Designing a minibinder against a Sulfurovum thioredoxin family protein

The target is a thioredoxin family protein from Sulfurovum.

Target sequence: MKLFLISILFIGTLFATDAKEAAEKLDVESNFATALKKARSEKKMLVMVIVKKGCRWCDKMVYGTLVEPEVKEALKNYVTLIVDKDDAYPNVFKEDFFPSIFYIDQNSQKNVYENVGYIGKKCFLNDLRESLKTRDELFR

Starting binder sequence: QPRSREERRRRLRIFIRNALRYSQIDGDEDAEEEQDESYNGSPYFSPSSPEYQELRREVLEELQ

Backbone model:
Amino acid sequence: MKLFLISILFIGTLFATDAKEAAEKLDVESNFATALKKARSEKKMLVMVIVKKGCRWCDKMVYGTLVEPEVKEALKNYVTLIVDKDDAYPNVFKEDFFPSIFYIDQNSQKNVYENVGYIGKKCFLNDLRESLKTRDELFR
Amino acid sequence: QPRSREERRRRLRIFIRNALRYSQIDGDEDAEEEQDESYNGSPYFSPSSPEYQELRREVLEELQ
């Protein structure tokens, strides 16, 4: 009797490939303005992962690559942000292919590196290092 | 409206590079075709398009 009602309530969650839910589960930011302020305060680059609802490859990025222990450790040196394509963030970062990832200098707000589509752990770890090298070359 | 052809070509090149690196480094040989379905069916992002294959040759050469 009571268990039957609980089962009905779970049906709706299957369709919530939701940027806010992903950010909460990964303990990362979900608001661009807030994330940028934190990145500036902590003197860290901003890594913005842009997703859309119902995106299979976005799920693989946020619940596959980003949950890997080695990736989570590396991301401690960045402020990570997950947003939906329709969330509020600068128009220069609005794209039409998902997932998309921008590596942003927190002081200038300019991206220094960019990914299009899903990437795996090893490639993502390499790109994190390359984005920092590129930022240091451009803004030291 | 889609972005300019030049902007789509630039992003297509980044996608191809990521897919090829992912296949070679992370061991998923089908990554290139699997992701094609997530991008609106645009001719520029189809592996069968001439522009895709031209860019793919260029990216492969750079990765070697």
């Amino acid at each position: 009797m009571k268990l039957f009602l609980i089962s009905i309530l779970f049906i709706g969650t299957l369709f919530a490939t939701d940027a806010k839910e992903a950010a909460e589960k990964l303990d990362v930011e979900s608001n661009f303005a807030t994330a940028l302020k934190k990145a500036r305060s902590e003197k860290k680059m901003l890594v913005m992962v842009i997703v859309k609802k119902g995106c299979r490859w976005c799920d693989k990025m946020v619940y596959g690559t980003l949950v890997e222990p080695e990736v989570k450790e590396a991301l401690k040196n960045y402020v990570t942000l997950i947003v939906d394509k329709d969330d509020a963030y600068p128009n220069v970062f609005k794209e039409d292919f998902f997932p998309s990832i921008f590596y942003i200098d927190q002081n200038s707000q300019k991206n220094v590196y960019e990914n299009v589509g899903y990437i795996g752990k090893k490639c993502f770890l390499n790109d994190l290092r390359e984005s920092l090298k590129t930022r240091d070359e451009l803004f030291r | 409206q889609p972005r300019s052809r030049e902007e789509r070509r630039r992003r297509l090149r980044i996608f191809i590079r990521n897919a090829l690196r992912y296949s070679q480094i992370d061991g998923d040989e089908d990554a290139e075709e699997e992701q094609d379905e997530s991008y609106n069916g645009s001719p520029y992002f189809s592996p069968s398009s001439p522009e895709y294959q031209e860019l793919r040759r260029e990216v492969l050469e750079e990765l070697q």

All structures and outcomes here come from computational predictions of the binding interface, not from measurements.

Does the binder variant with Arg8→Ser, Ile14→Asn and Asn18→Trp show enhanced affinity over the starting design?

Prediction: No, greatly diminished. In the starting binder, Ile14 rests against the target's Glu114, Asn115 and Val116, Asn18 hydrogen-bonds to the target's Val116 backbone, and Arg8 only grazes target Asp96. The variant cannot be placed reliably, so its contacts are unknown and no single mutation can be blamed.

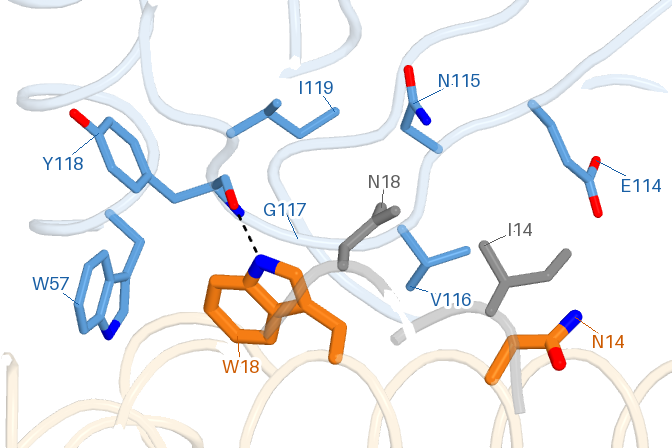
Asn18→Trp and Ile14→Asn, with old side chains in gray, new ones in orange, and target Trp57 and Glu114 through Ile119 in blue. Dashes in these pictures mark polar contacts in a single prediction; the discussion ignores those that don't recur across predictions.

Could Arg11→Leu give the binder a tighter hold on the target?

Prediction: No, the hold stays similar. Arg11, in the first helix, forms salt bridges with target Glu95 and Glu114 and a hydrogen bond with Ser100, whereas leucine hardly reaches the surface. New salt bridges from the binder's Arg3 and Arg10 may compensate. The starting design remains the current lead.

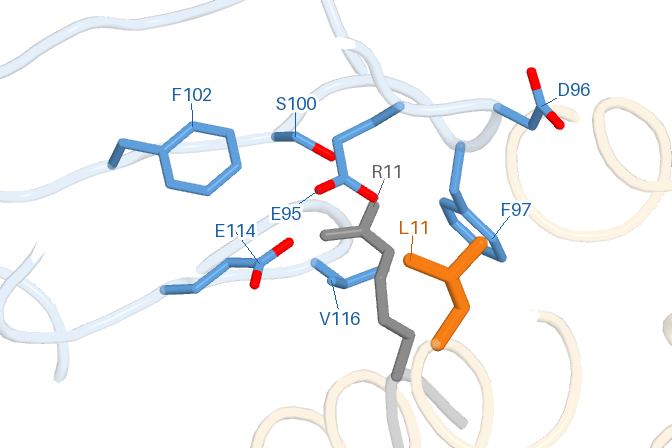
Arg11→Leu beside target Glu95, Ser100, Glu114 and Val116.

Does the design bind the target better with Gln35→Met?

Prediction: Yes, better. This second-helix position gives up a hydrogen bond to the target's Tyr118 backbone but still lies against target Trp57 and Tyr118. Flexible, nonpolar methionine plausibly suits these aromatic neighbors better than an amide does. The mutation is carried forward.

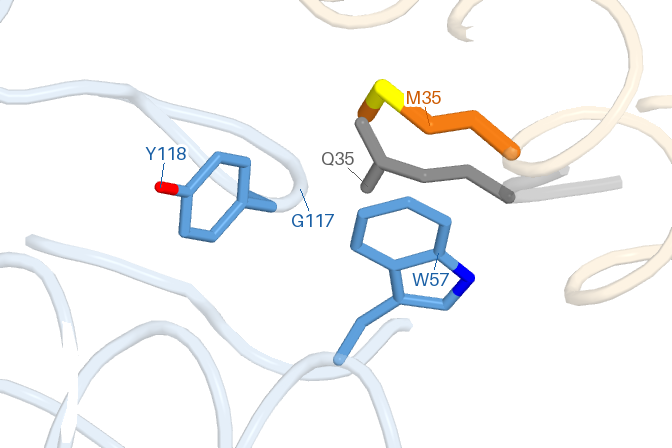
Gln35→Met with target Trp57, Gly117 and Tyr118.

Is the variant with Ile25→Glu, Tyr44→Gly and Phe45→Pro a stronger binder than the current lead?

Prediction: No, it is weaker. Ile25, in the first helix, leans on target Lys122 and Cys123, while glutamate finds no lasting partner. In the binder's loop, position 44 has no stable contact either way, and Pro45 still meets target Phe97. The whole binder also shifts, making the cause hard to isolate.

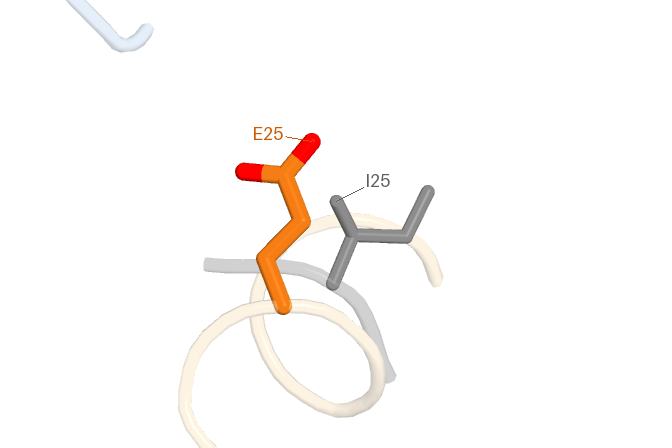
Ile25→Glu, with the old binder overlaid on the new pose and no target residue near enough to draw.

Can the variant with Tyr22→Gln and Phe45→Pro out-bind the current lead?

Prediction: Yes, it can. Tyr22, in the first helix, sits against target Trp57 and Tyr118. Glutamine leaves Trp57 but hydrogen-bonds to the target backbone at Tyr118 and Gly120, while binder position 45 loses touch with target Phe97. The backbone bonds are a plausible source of the gain, though this step does not separate the mutations. Both are kept.

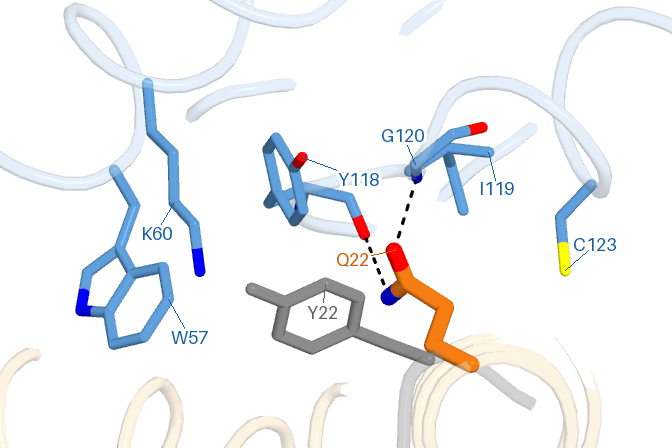
Tyr22→Gln among target Trp57, Tyr118, Ile119, Gly120 and Cys123.

Does the Tyr44→Gly variant show enhanced affinity over the current lead?

Prediction: No, comparable. In this lead, Tyr44 hydrogen-bonds to target Asp96 and touches Phe97. Glycine loses both contacts, but the binder's Ser38 gains a hydrogen bond to the target's Phe98 backbone, perhaps balancing the loss. The lead is unchanged.

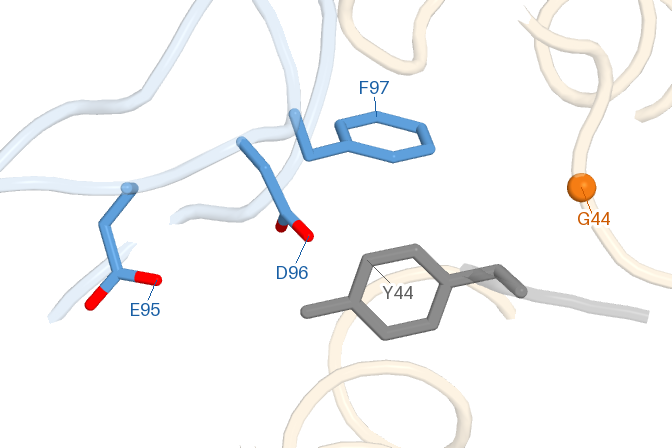
Tyr44→Gly near target Glu95, Asp96 and Phe97.

Could Gln1→Ala and Ile25→Leu give the binder a tighter hold?

Prediction: No, the hold stays similar. Neither residue at position 1 engages the target. Leucine preserves isoleucine's contact with target Cys123 and meets Lys122 through a backbone hydrogen bond, suggesting that either aliphatic side chain fits. Neither mutation is kept.

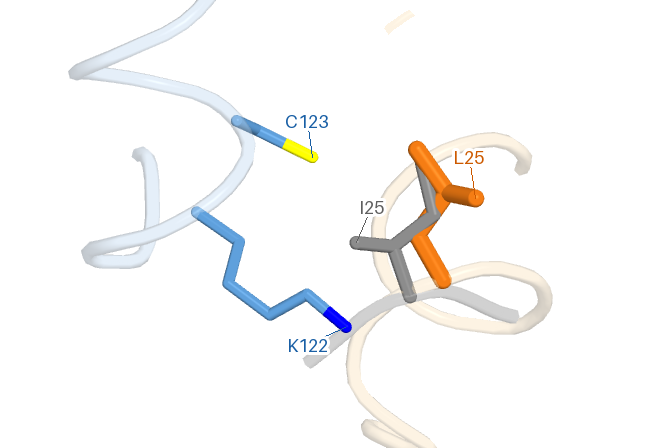
Ile25→Leu beside target Lys122 and Cys123.

Does the design bind better with Arg3→Lys, Asp26→Glu and Tyr44→Gly?

Prediction: Yes, better. Asp26, in the first helix, hydrogen-bonds to the target backbone at Lys122 and Cys123, and the longer glutamate reaches Lys121 too. These residues begin a target helix, where exposed backbone NH groups typically welcome a carboxylate. Lys3 keeps the salt bridge to target Glu95, drops the one to Asp96 and bonds to the Lys94 backbone. Gly44 again sheds tyrosine's contacts and made little difference alone, so the gain probably involves the other mutations. All three are carried forward.

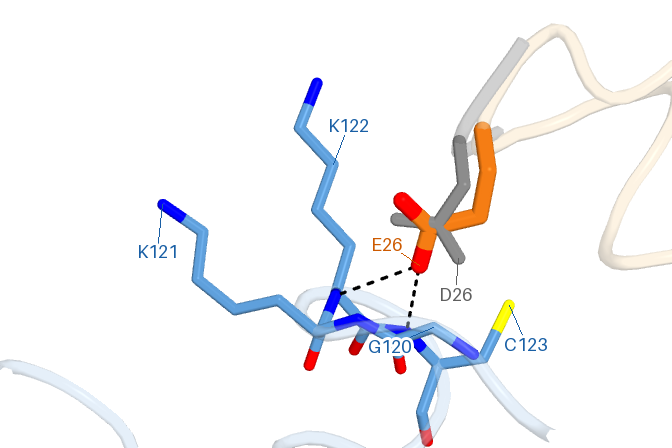
Asp26→Glu with target Gly120 through Cys123.

Is the variant with Glu26→Lys and Glu37→Ser a stronger binder?

Prediction: No, it is weaker. Lysine cannot accept the backbone hydrogen bonds that Glu26 does, and it brings a positive charge close to target Lys60. In the second helix, Ser37 loses glutamate's salt bridge to target Arg56 and its contacts with Trp57. Either mutation could explain the decline.

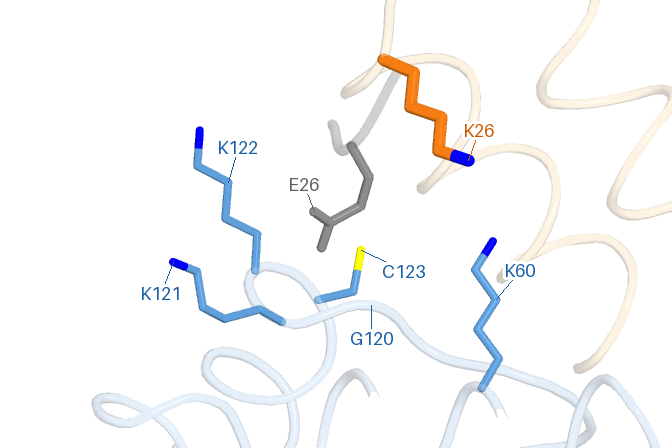
Glu26→Lys with target Lys60 and Gly120 through Cys123.

Can the Ser42→Glu variant out-bind the current lead?

Prediction: No, it ties. Neither side chain at this loop position makes a persistent contact with the target, so the added charge seems to have nothing to act on. The lead stands.

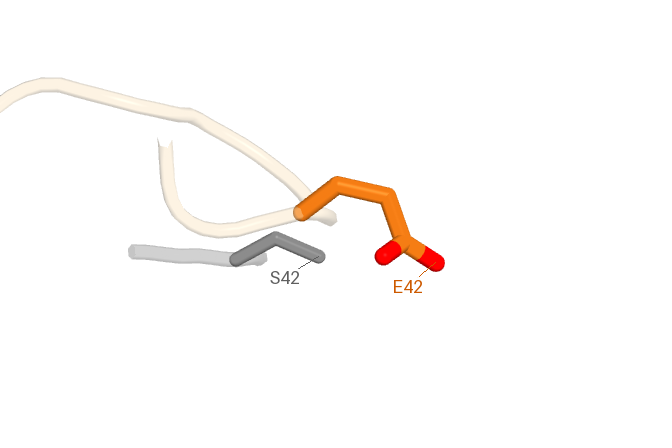
Ser42→Glu, with no target residue close enough to show.

Does the variant with Ile25→Glu, Ser38→Asp and Asn40→Leu show enhanced affinity over the current lead?

Prediction: No, diminished. In the lead, Ser38 and Asn40 pair their backbones with those of target Phe98 and Asp96, respectively. Both pairings disappear, although Leu40 finds target Phe97. Glu25 only brushes target Lys122 and Cys123, where isoleucine fits closely. The cost may be shared among these losses.

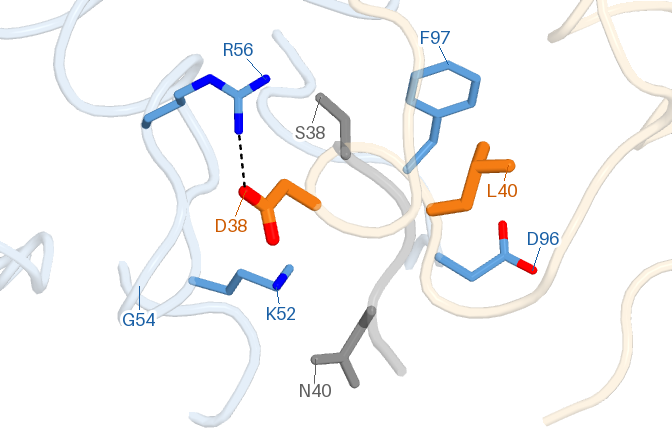
Asn40→Leu and Ser38→Asp near target Lys52, Gly54, Asp96 and Phe97, with the old binder overlaid on the new pose.

Could Gln22→Lys, Ile25→Leu and Asp28→Phe give the binder a tighter hold?

Prediction: No, a much looser hold. Lys22 bonds to the target backbone at Tyr118 instead of Gly120. Phe28, in a loop, trades a salt bridge with target Lys60 for contact with Tyr118, and Leu25 touches only target Cys123. Since leucine was tolerated earlier, the other mutations are likelier causes, perhaps because they make the binder more positive beside the target's lysines.

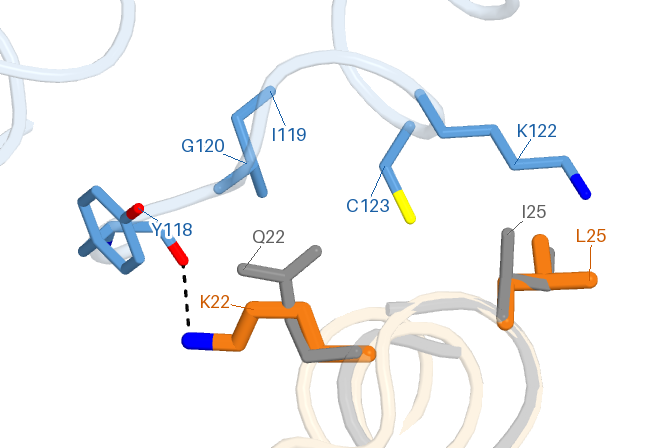
Gln22→Lys and Ile25→Leu with target Tyr118, Gly120, Lys122 and Cys123.

Does the design bind better with Ser46→Gly?

Prediction: No, about the same. This loop residue has no stable target contact before or after, which probably explains why its side chain is dispensable. The lead keeps serine.

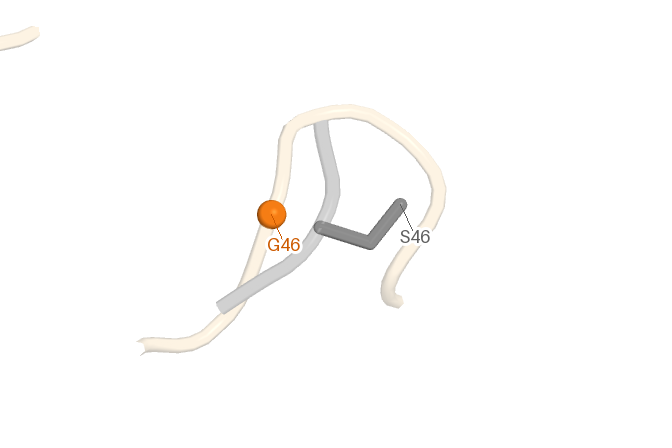
Ser46→Gly, with no target residue within drawing range.

Is the variant with Ile25→Glu and Ser42→Glu a stronger binder?

Prediction: No, it binds about as well. Here Glu25 forms a salt bridge with target Lys122 and stays against Cys123, which may make up for losing isoleucine's nonpolar surface. Position 42 still has no partner. Neither mutation is adopted.

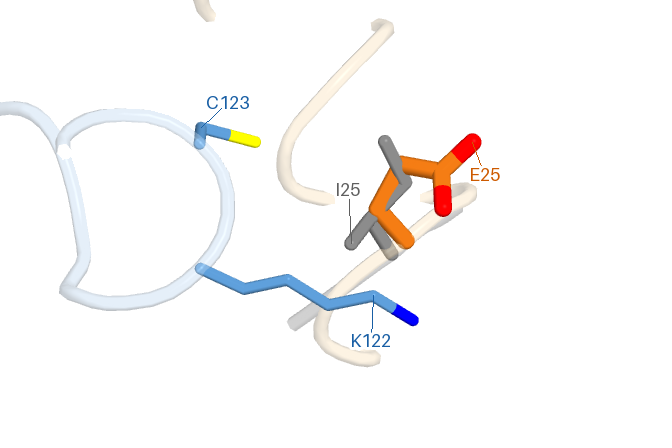
Ile25→Glu beside target Lys122 and Cys123.

Can the Leu12→Ala variant out-bind the current lead?

Prediction: Yes, it can. Neither residue at this first-helix position holds on to the target, so direct contacts do not explain the gain. Elsewhere, the binder's Phe15, Asn18 and Met35 pick up contacts with target Gly117, Asn115 and Trp57, respectively, while others lapse. A smaller side chain may let the helices settle differently. Ala12 is carried forward.

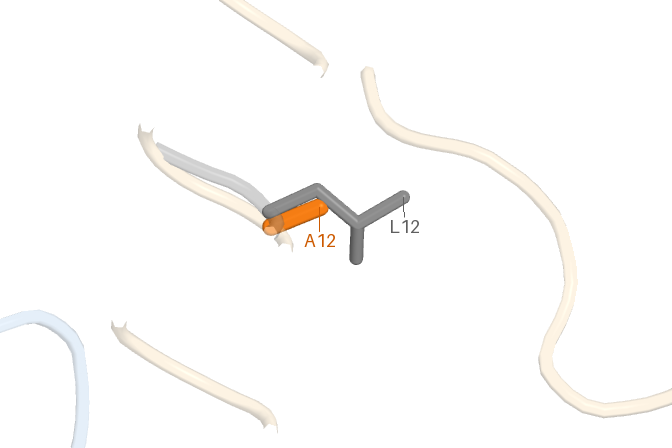
Leu12→Ala, with no target residue near enough to appear.

Does the variant with Arg10→Tyr, Asn18→Leu and Gln22→Asn show enhanced affinity over the current lead?

Prediction: No, greatly diminished. Tyr10 forfeits arginine's salt bridge with target Glu114. Leu18 still touches the target but cannot make asparagine's hydrogen bonds to Asn115 and the Val116 backbone. Asn22 keeps a bond to target Gly120 and adds one to Tyr118, so the losses at binder positions 10 and 18 look more important, though none is tested alone.

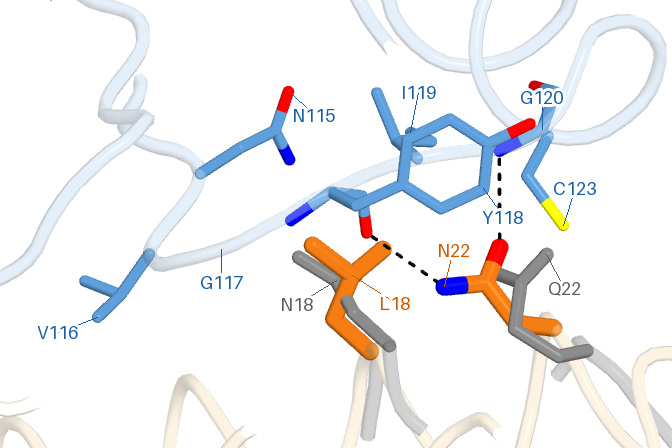
Asn18→Leu and Gln22→Asn along target Asn115 through Gly120.

Could Ile25→Glu on its own give the binder a tighter hold?

Prediction: No, a looser hold. Glutamate merely skims target Lys122 and leaves Cys123, and the binder's Glu26 loses its bond to the target's Lys121 backbone. Glutamate appears to be an unreliable substitute for isoleucine: it ties only in the step where it forms a salt bridge.

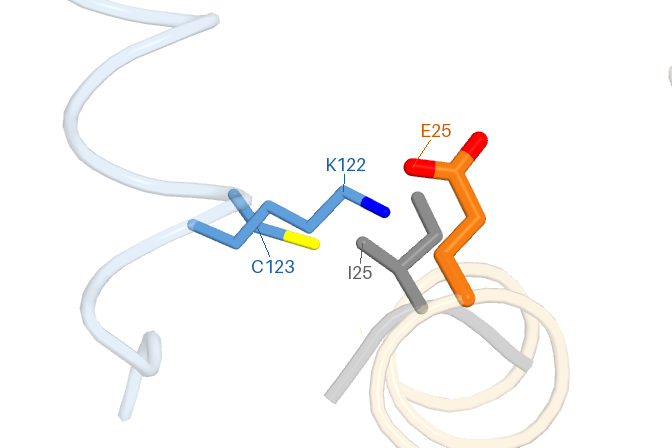
Ile25→Glu with target Lys122 and Cys123.

The best design overall is the lead that emerges from the Leu12→Ala step. It carries Arg3→Lys, Leu12→Ala, Tyr22→Gln, Asp26→Glu, Gln35→Met, Tyr44→Gly and Phe45→Pro. Its interface is modelled confidently, and it is predicted to bind far better than the starting design.

Final sequence: QPKSREERRRRARIFIRNALRQSQIEGDEDAEEEMDESYNGSPGPSPSSPEYQELRREVLEELQ

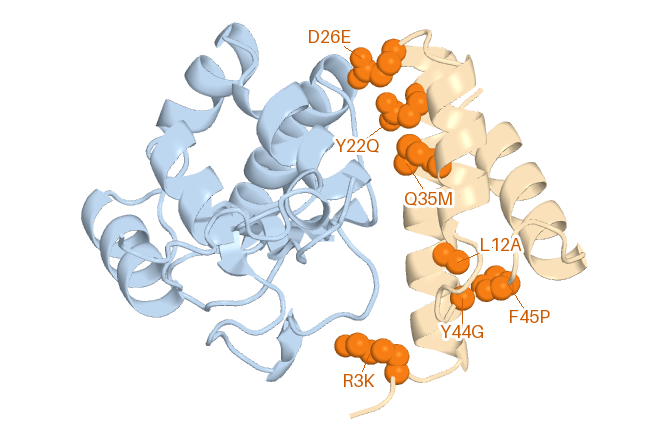
The final complex, with the target pale blue, the binder pale orange and side chains that differ from the start as orange spheres.

The predictions favor a binder whose polar side chains meet this target's exposed backbone: Asn18 at target Val116, Gln22 at target Gly120, and Glu26 at the target helix beginning with Lys121. Around these bonds they favor nonpolar packing, with Ile14 and Phe15 by target Val116, Ile25 against target Lys122 and Cys123, and Met35 against target Trp57 and Tyr118. Basic residues at binder positions 3, 10 and 11 complement target Glu95 and Glu114, although Arg11 can give way to leucine at little predicted cost. Alanine is preferred to leucine at binder position 12, while the single mutations at loop positions 42, 44 and 46 matter little.

The predictions disfavor glutamate at binder position 25. Less certainly, because these mutations come in groups, they also argue against lysine at 22 or 26, bulky nonpolar residues at 18, a polar residue at 14, removing the charges at 10, 28 or 37, and disturbing positions 38 and 40.